The surface in question was one face of thioredoxin, a small protein that carries out redox chemistry through a pair of cysteines. The binder, a nanobody, covered the exposed tryptophan next to that cysteine pair and the loops that flank it. This is a largely apolar patch with a few polar and charged groups at its rim. All structures and all effects on binding described here came from a prediction model and are reasonable guesses, not laboratory measurements.

Target, thioredoxin from Pseudonocardiaceae: MLATLAPAGAAPATGEENIVEVTADNYDSVINSSADKLVIFDFNATWCGPCQQMKPVIEKLAKEGADAGKWTLASVDVDKNGPIADKYGIQYIPTLIPVRNKAELADSRQIGFDTDGGEATLTKYIEDQLAKG

Starting nanobody: QVQLQESGGGLVQAGDSLRLSCTTSGSTFSENISGWFRQAPGEEREFGASIDSGGSTKYADSVKGRFTISRDNAKNTVYLQMNSLKAEDTAVYYCAALVYDPGSSYGYRTYWGQGTQVTVSS

Predicted complex (target, then binder):
Amino acid sequence: MLATLAPAGAAPATGEENIVEVTADNYDSVINSSADKLVIFDFNATWCGPCQQMKPVIEKLAKEGADAGKWTLASVDVDKNGPIADKYGIQYIPTLIPVRNKAELADSRQIGFDTDGGEATLTKYIEDQLAKG
Amino acid sequence: QVQLQESGGGLVQAGDSLRLSCTTSGSTFSENISGWFRQAPGEEREFGASIDSGGSTKYADSVKGRFTISRDNAKNTVYLQMNSLKAEDTAVYYCAALVYDPGSSYGYRTYWGQGTQVTVSS
Repeated sequence: MLATLAPAGAAPATGEENIVEVTADNYDSVINSSADKLVIFDFNATWCGPCQQMKPVIEKLAKEGADAGKWTLASVDVDKNGPIADKYGIQYIPTLIPVRNKAELADSRQIGFDTDGGEATLTKYIEDQLAKG
Repeated sequence: QVQLQESGGGLVQAGDSLRLSCTTSGSTFSENISGWFRQAPGEEREFGASIDSGGSTKYADSVKGRFTISRDNAKNTVYLQMNSLKAEDTAVYYCAALVYDPGSSYGYRTYWGQGTQVTVSS
């Protein structure tokens, strides 16, 4: 029997599927998925304090925020992914870049992270990018 | 404009100590996040240690307890004290800085030094 017993109402989603760590091996798959739903790249580094302060906040929004499931958080460590960072011309971190249909949305980069009200700012940012249909 | 200059690399024997220095010009050093990375031949560049403007440090597990990062704001210099060196510590060591740009709303720009070779013979 190939059919697994699916529970009525489906298993609760954890939101982990909304987040991907980008590598050279999966970059094409991640960019191709932007044809189906918004991908927001998060260019960051482990030693960047503001990046690490932003990470739990934006991950929470991807997993359980009001718009969870409508977009993918694609984390890019710039120290491990130089060619990808170069492709996007990354000069500052953290930098968020929204992509649809394999194309970066015009004038939509978010640079930096202000811990004062940062979750509200990121929530609004995500909603703004989702509205750009 | 921002320039990082490493010094102190060389050839040492396993068990020896070595101190690397990295001097920064062209920025407000006291506000930078400074770090040391290393790259062995054929491998990815890997994080070693970092120190932020407040003096808080972070270390990779492979060097924790053996390496100490410190900074001297008066000399615009960050140091990496490397103790109990092992052959596997052989690499080019790169100084790096995340330089705060007030016009970018808490964005940091990354600068790299040219690297200094550390070779540990067994």

Residues were numbered sequentially along each chain, so the nanobody numbers do not follow an antibody scheme. In the starting model, target Trp47 was the hub. Around it sat binder Ile33 from CDR1, Ser50 from CDR2, Ala96 and Leu98 from CDR3, and the framework residues Phe37 and Phe47. Farther along CDR3, binder Tyr108 lay against target Pro50 and paired backbone to backbone with target Ile93, while binder Asp101 and Arg109 reached target Tyr92. Each mutant below was compared with the reference, the best design up to that point. Before reading on from each substitution, try to guess its outcome.

## Mutant 1: Asp101 to Arg

The substitution of Asp101 in CDR3 to Arg was predicted to impair binding. In the reference, Asp101 hydrogen-bonded to target Tyr92 and rested against its ring. The model gave no dependable placement for the mutant, so its new contacts could not be read. Arg is longer and positively charged where Asp is short and negative, and the loss of the polar link to Tyr92 may have contributed. The starting design remained the reference.

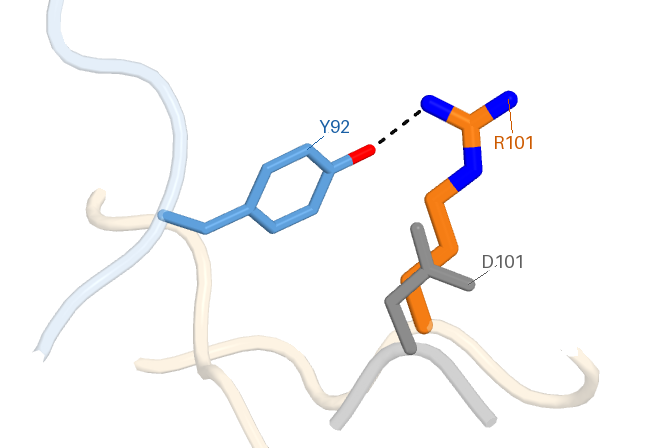
Close-up of Asp101 to Arg, with the old side chain in gray, the new one in orange and target Tyr92 in blue. Each close-up shows one of several predicted models, with close polar atoms joined by dashes; the text follows the consensus of the predictions, so the two can differ.

## Mutant 2: Asp101 to Arg with Tyr108 to Glu

This mutant combined the Arg101 substitution with Tyr108 to Glu, also in CDR3, and it was a better predicted binder than the reference. Arg101 had no lasting contact with the target. Tyr108 had touched target Pro50 and paired with the backbone of Ile93; Glu108 instead lay against target Tyr92. The rest of the loop shifted too: binder Tyr100 took up the contact with Pro50, and Ser105 met target Gly112 and paired with the backbone of Phe113. Since Arg101 alone had scored below the same starting design, Glu108 was evidently favorable in its company, by the model. Glu108 with the original Asp101 was never tested. Both substitutions were carried forward.

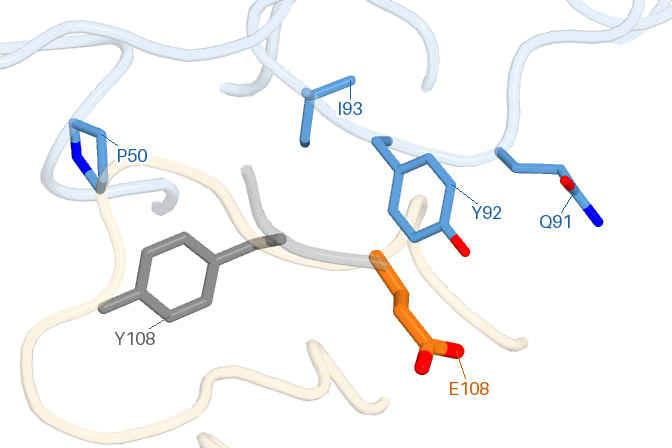
Close-up of Tyr108 to Glu, with target Pro50, Gln91, Tyr92 and Ile93.

## Mutant 3: Ile33 to Leu with Gly35 to Asp

Ile33 to Leu and Gly35 to Asp, both in CDR1, together made the design far less likely to bind, by the model. In the reference, Ile33 sat against target Trp47, and Gly35 lay close by with only marginal contact. No reliable arrangement was predicted for the mutant. A negative charge beside an apolar, aromatic surface is a plausible cause, but this pair alone could not show which substitution did the harm. The reference stood.

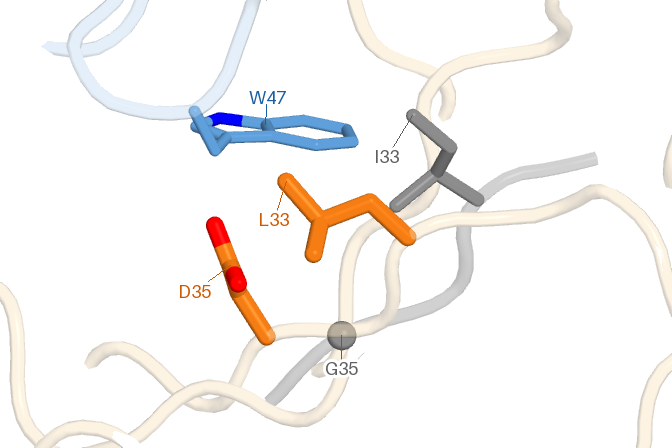
Close-up of Ile33 to Leu and Gly35 to Asp, with target Trp47.

## Mutant 4: Ser105 to Pro with Tyr106 to Pro

Two neighbors in CDR3, Ser105 and Tyr106, were both changed to Pro, and the mutant strongly underperformed the reference in silico. Ser105 had touched target Gly112 and Phe113 and paired with the backbone of Phe113. Tyr106 had lain against target Tyr92 and Ile111. The mutant had no trustworthy modelled pose. Replacing Tyr106 removed an aromatic ring from an apolar contact, which may have been costly, but the two changes were still entangled here. Neither was kept.

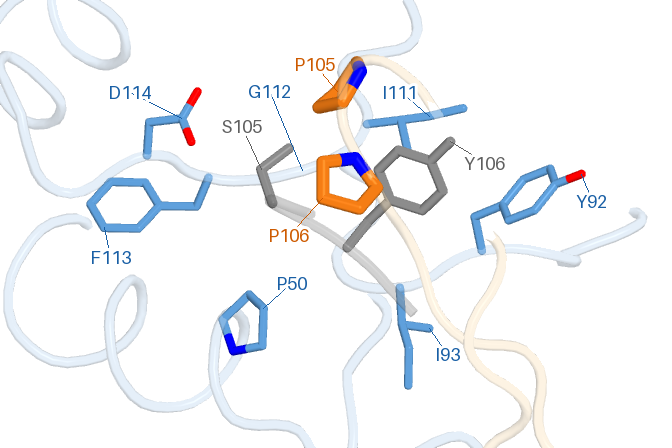
Close-up of Ser105 to Pro and Tyr106 to Pro, laid onto the earlier design's pose, with target Pro50, Tyr92, Ile93, Ile111, Gly112, Phe113 and Asp114.

## Mutant 5: Ser105 to Pro

Ser105 to Pro on its own was computed to be about neutral. Pro105 kept the contacts with target Gly112 and Phe113, as well as the backbone pairing with Phe113, which fits the lack of change. Set beside the previous mutant, this result placed most of the predicted damage on the loss of Tyr106, at least when Pro105 was also present. With no gain to carry forward, the reference kept Ser105.

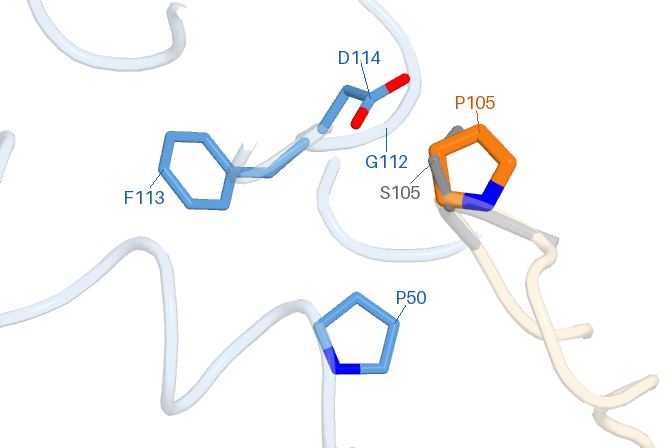
Close-up of Ser105 to Pro, with target Pro50, Gly112, Phe113 and Asp114.

## Mutant 6: Arg109 to His

The substitution of Arg109, near the end of CDR3, to His was computed to be unfavorable. In the reference, Arg109 was a major anchor. It formed a salt bridge with target Asp86, its side chain hydrogen-bonded to the backbone of Gly82 and Ile90, and it lay against Val78, Ala85, Ile90 and Gln91. His109 kept only the backbone pairing and contact with Gln91. His is shorter and carries a full positive charge less often, so the loss of the salt bridge probably mattered. Arg109 stayed.

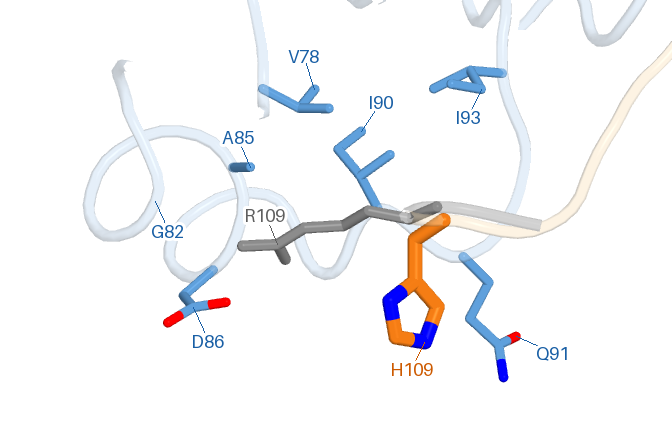
Close-up of Arg109 to His, with target Val78, Gly82, Ala85, Asp86, Ile90, Gln91 and Ile93.

## Mutant 7: Gly35 to Phe

With Gly35 changed to Phe, the design was a much poorer predicted binder. Phe35 did gain a firm contact with target Trp47, but binder Ile33 and Ala96 lost theirs, and Leu98 let go of target Cys48. The likely reason is size: a large ring where there had been no side chain seems to have displaced its neighbors. The reference was unchanged.

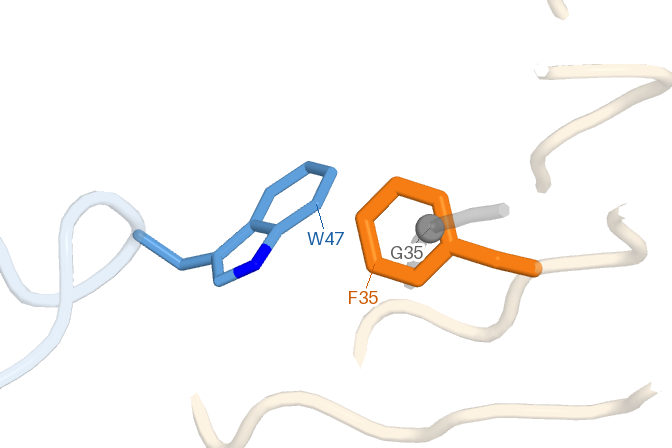
Close-up of Gly35 to Phe, with target Trp47.

## Mutant 8: Gly107 to Ala

Gly107 to Ala, in CDR3, outperformed the reference in silico. The backbone pairing with target Ile93 was the same before and after, and the new methyl group made no listed contact of its own. Binder Thr110 even lost a hydrogen bond to target Trp47. The contacts therefore do not explain the gain. Ala107 was carried forward with Arg101 and Glu108.

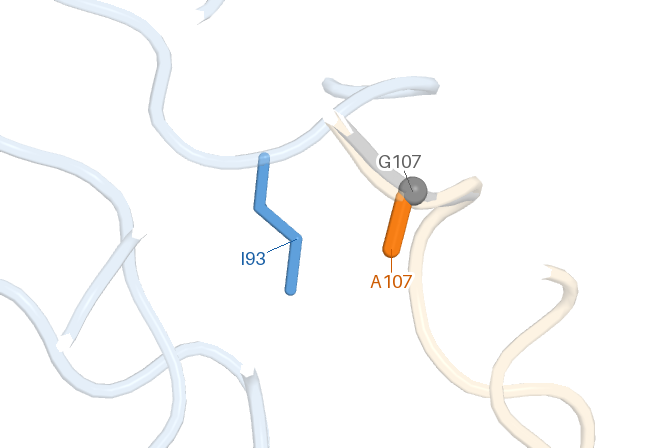
Close-up of Gly107 to Ala, with target Ile93.

## Mutant 9: Gly35 to Met

Gly35 to Met was predicted to impair binding severely. Met35 made little more contact with target Trp47 than Gly had, while binder Ile33, Ser50 and Ala96 all lost their hold on that residue. A new hydrogen bond from binder Trp112 to target Asp79 did not make up for this in the prediction. As with Phe, added bulk is the probable culprit. Gly35 was retained.

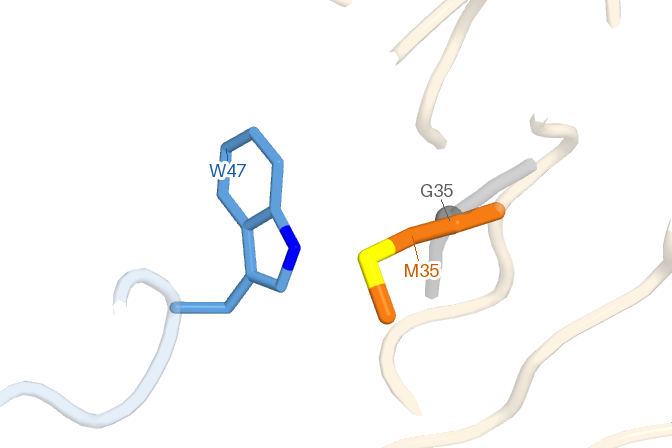
Close-up of Gly35 to Met, with target Trp47.

## Mutant 10: Ala107 to Ile

Ala107 to Ile made the design far less likely to bind, by the model. Ile107 kept the backbone pairing with target Ile93 and added side-chain contacts with Cys48 and Ile93. In exchange, binder Leu98 lost Cys48 and Tyr100 lost Pro50. The bulkier aliphatic side chain may have disturbed the neighboring loop residues, although these few changes hardly account for so large a drop. Ala107 remained.

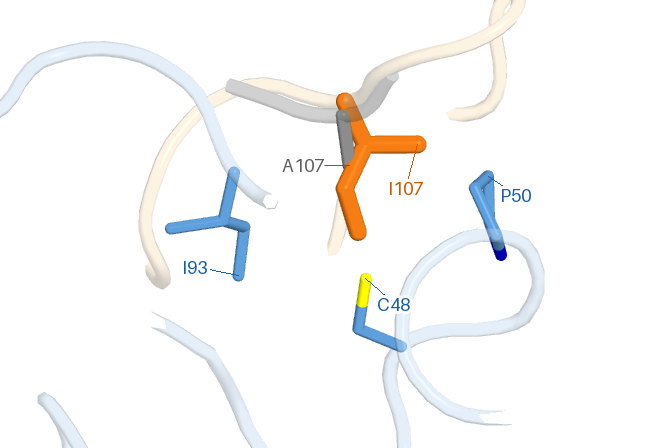
Close-up of Ala107 to Ile, with target Cys48, Pro50 and Ile93.

## Mutant 11: Ala107 to Trp

With Trp in place of Ala107, the mutant was a poorer predicted binder than the reference. Trp107 reached target Cys48, Gly49 and Pro50 and preserved the backbone pairing with Ile93, while binder Tyr100 lost its contact with Pro50. More contact did not bring a better prediction. The side chain may simply have been too large, but the contacts do not settle it. The reference still carried Ala107.

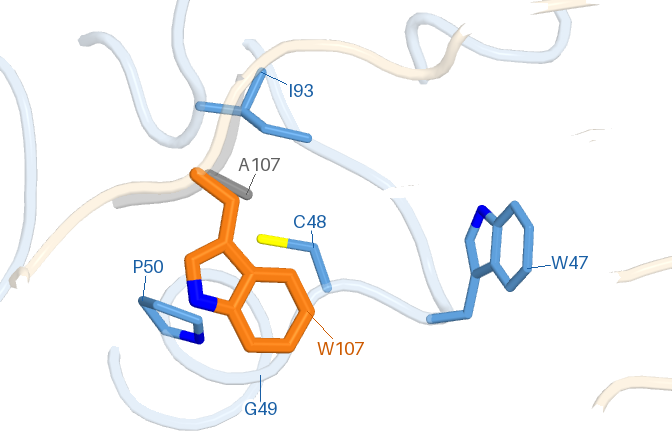
Close-up of Ala107 to Trp, with target Trp47, Cys48, Gly49, Pro50 and Ile93.

## Mutant 12: Ala96 to Tyr

Ala96 to Tyr, at the start of CDR3, was computed to be highly unfavorable. Ala96 had sat directly against target Trp47; Tyr96 held no stable contact with the target. Binder Ile33, Phe37 and Ser50 also came away from Trp47, and new contacts there from Ala107 and Thr110 did not compensate. The small Ala probably suited a crowded spot that had no space for a large ring. Ala96 was kept.

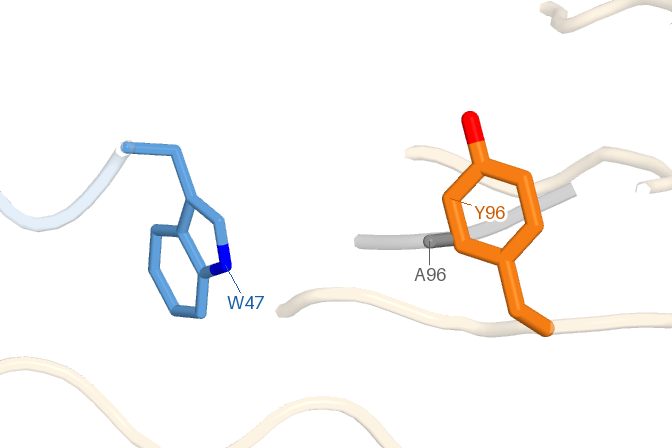
Close-up of Ala96 to Tyr, with target Trp47.

## Mutant 13: Ala107 to Tyr

Ala107 to Tyr was predicted to improve binding. Tyr107 lay against target Pro50 and kept the backbone pairing with Ile93. Elsewhere, binder Phe37 touched target Asp79, Tyr106 reached Gly112, and the Ser105 side chain hydrogen-bonded to the backbone of Phe113. Tyr100 lost Pro50, and Thr110 lost Trp47. Tyr combines an aromatic ring with a polar hydroxyl, a mix that may suit this partly exposed edge better than Ile or Trp. Tyr107 joined Arg101 and Glu108 in the reference.

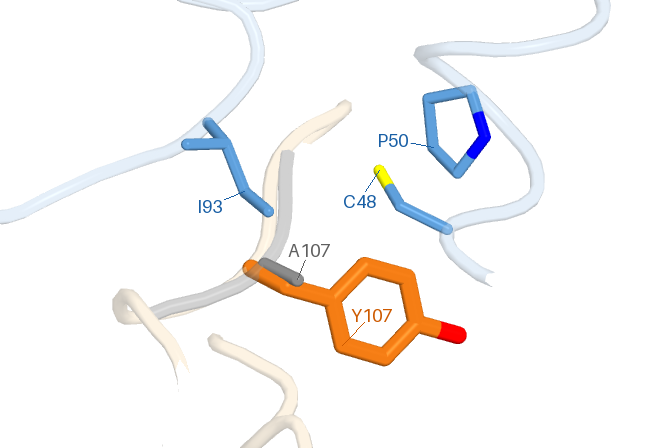
Close-up of Ala107 to Tyr, with target Cys48, Pro50 and Ile93.

## Mutant 14: Tyr106 to Trp

The substitution of Tyr106 to Trp underperformed the reference in silico. Both side chains touched the same target residues, Tyr92, Ile111 and Gly112, so the contacts do not explain the result. Trp is larger and lacks the Tyr hydroxyl, and either difference could have played a part. Tyr106 stayed.

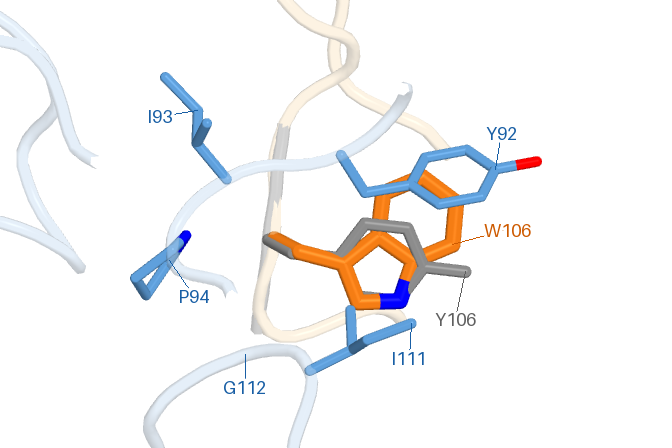
Close-up of Tyr106 to Trp, with target Tyr92, Ile93, Pro94, Ile111 and Gly112.

## Mutant 15: Arg109 to His

Arg109 to His, now made in the background with Tyr107, was predicted to impair binding by a wide margin, more than the plain loss seen earlier. Once again the salt bridge to target Asp86 and the side-chain hydrogen bonds to Gly82 and Ile90 vanished, leaving the backbone pairing and contact with Gln91. Binder Phe37 also lost target Asp79. The loss of a reliably charged, long side chain remains the simplest explanation. The reference held on to Arg109.

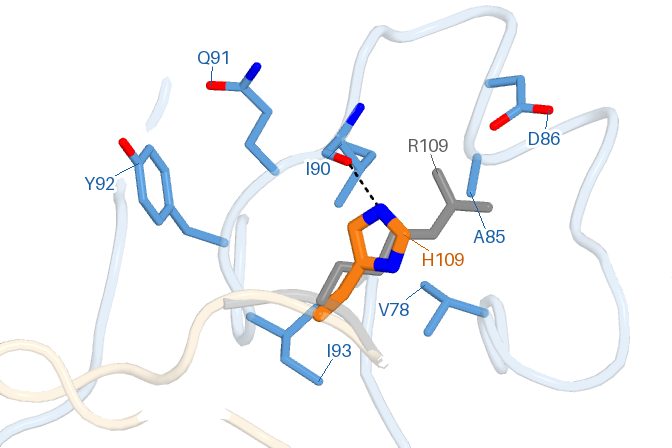
Close-up of Arg109 to His in the later background, with target Val78, Ala85, Asp86, Ile90, Gln91, Tyr92 and Ile93.

## Mutant 16: Ser30 to Gly with Ile33 to Pro

Ser30 to Gly and Ile33 to Pro, both in CDR1, left the predicted binding essentially level with the reference. Residue 30 had no lasting contact with the target in either form. Pro33 still sat against target Trp47, as Ile33 had, and binder Tyr107 also touched Cys48. One apolar side chain replacing another may explain the small effect, though the pair was not separated. Neither substitution was adopted.

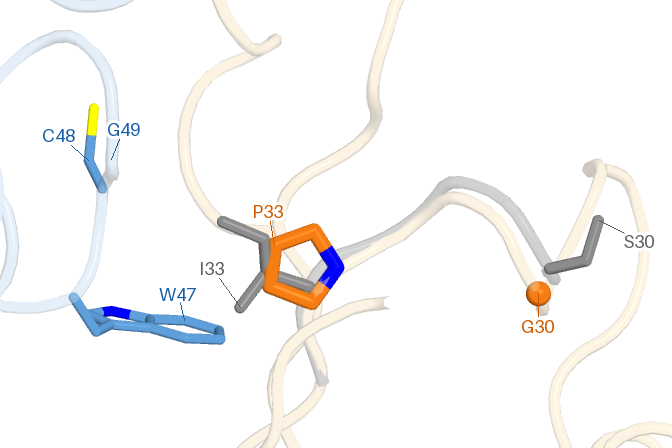
Close-up of Ser30 to Gly and Ile33 to Pro, with target Trp47, Cys48 and Gly49.

## Mutant 17: Ala96 to Thr

Ala96 to Thr was a far poorer predicted binder than the reference. Thr96 kept its contact with target Trp47, and binder Thr110 gained one, so the contact pattern gives no clear cause. Thr is both bulkier and more polar than Ala, and either property could be unwelcome at this close, apolar spot. The reference was left as it was.

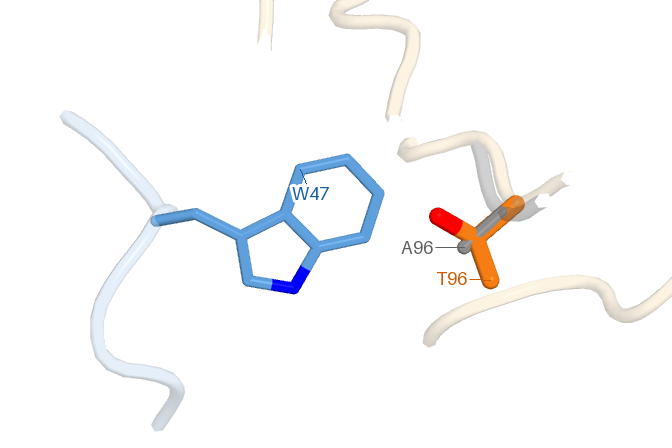
Close-up of Ala96 to Thr, with target Trp47.

## The final design

The best design overall was the reference set by Ala107 to Tyr. It differed from the starting nanobody by Asp101 to Arg, Tyr108 to Glu and Gly107 to Tyr, and it was predicted to bind far better than that start.

Final nanobody: QVQLQESGGGLVQAGDSLRLSCTTSGSTFSENISGWFRQAPGEEREFGASIDSGGSTKYADSVKGRFTISRDNAKNTVYLQMNSLKAEDTAVYYCAALVYRPGSSYYERTYWGQGTQVTVSS

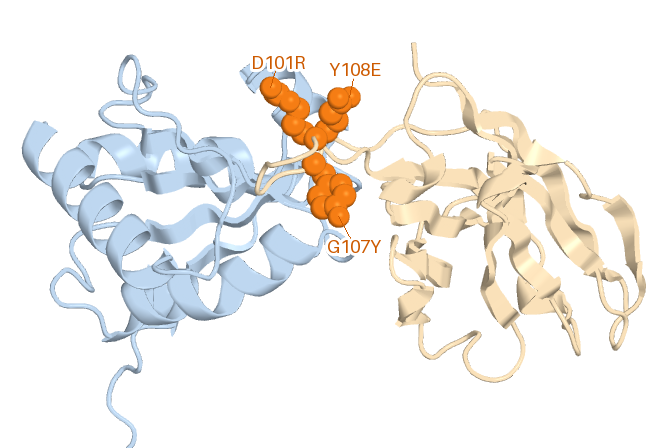
The whole final complex, with the target in pale blue, the binder in pale orange and the side chains that differ from the start as orange spheres.

## What this target wants from a binder

The predictions favored a snug, mostly apolar surround for target Trp47. Binder position 96 needed to be small and apolar: Ala did better than Thr or Tyr. Position 35 was best left as Gly, since Phe and Met were both far worse, and Asp was too when paired with Leu33. Position 33 appeared more forgiving, as Pro was tolerated there alongside Gly30.

Along the flanking loops, position 109 called for Arg, whose salt bridge to target Asp86 His did not replace in either background. Position 106 favored Tyr against target Tyr92 and Ile111; Trp was worse, and Pro was far worse in combination with Pro105. Position 105 accepted Ser or Pro equally. At position 107, Ala improved on Gly and Tyr improved on Ala, whereas Trp and especially Ile fell below Ala. Glu108 was favorable alongside Arg101, but Arg101 alone was not, and Glu108 was never tried without it.

What to avoid, by these predictions, is bulk pushed in beside target Trp47 and the loss of the charged anchor at position 109. A further caution is that extra contacts did not guarantee a better prediction: Phe35, Ile107 and Trp107 all touched more of the target and still fared worse.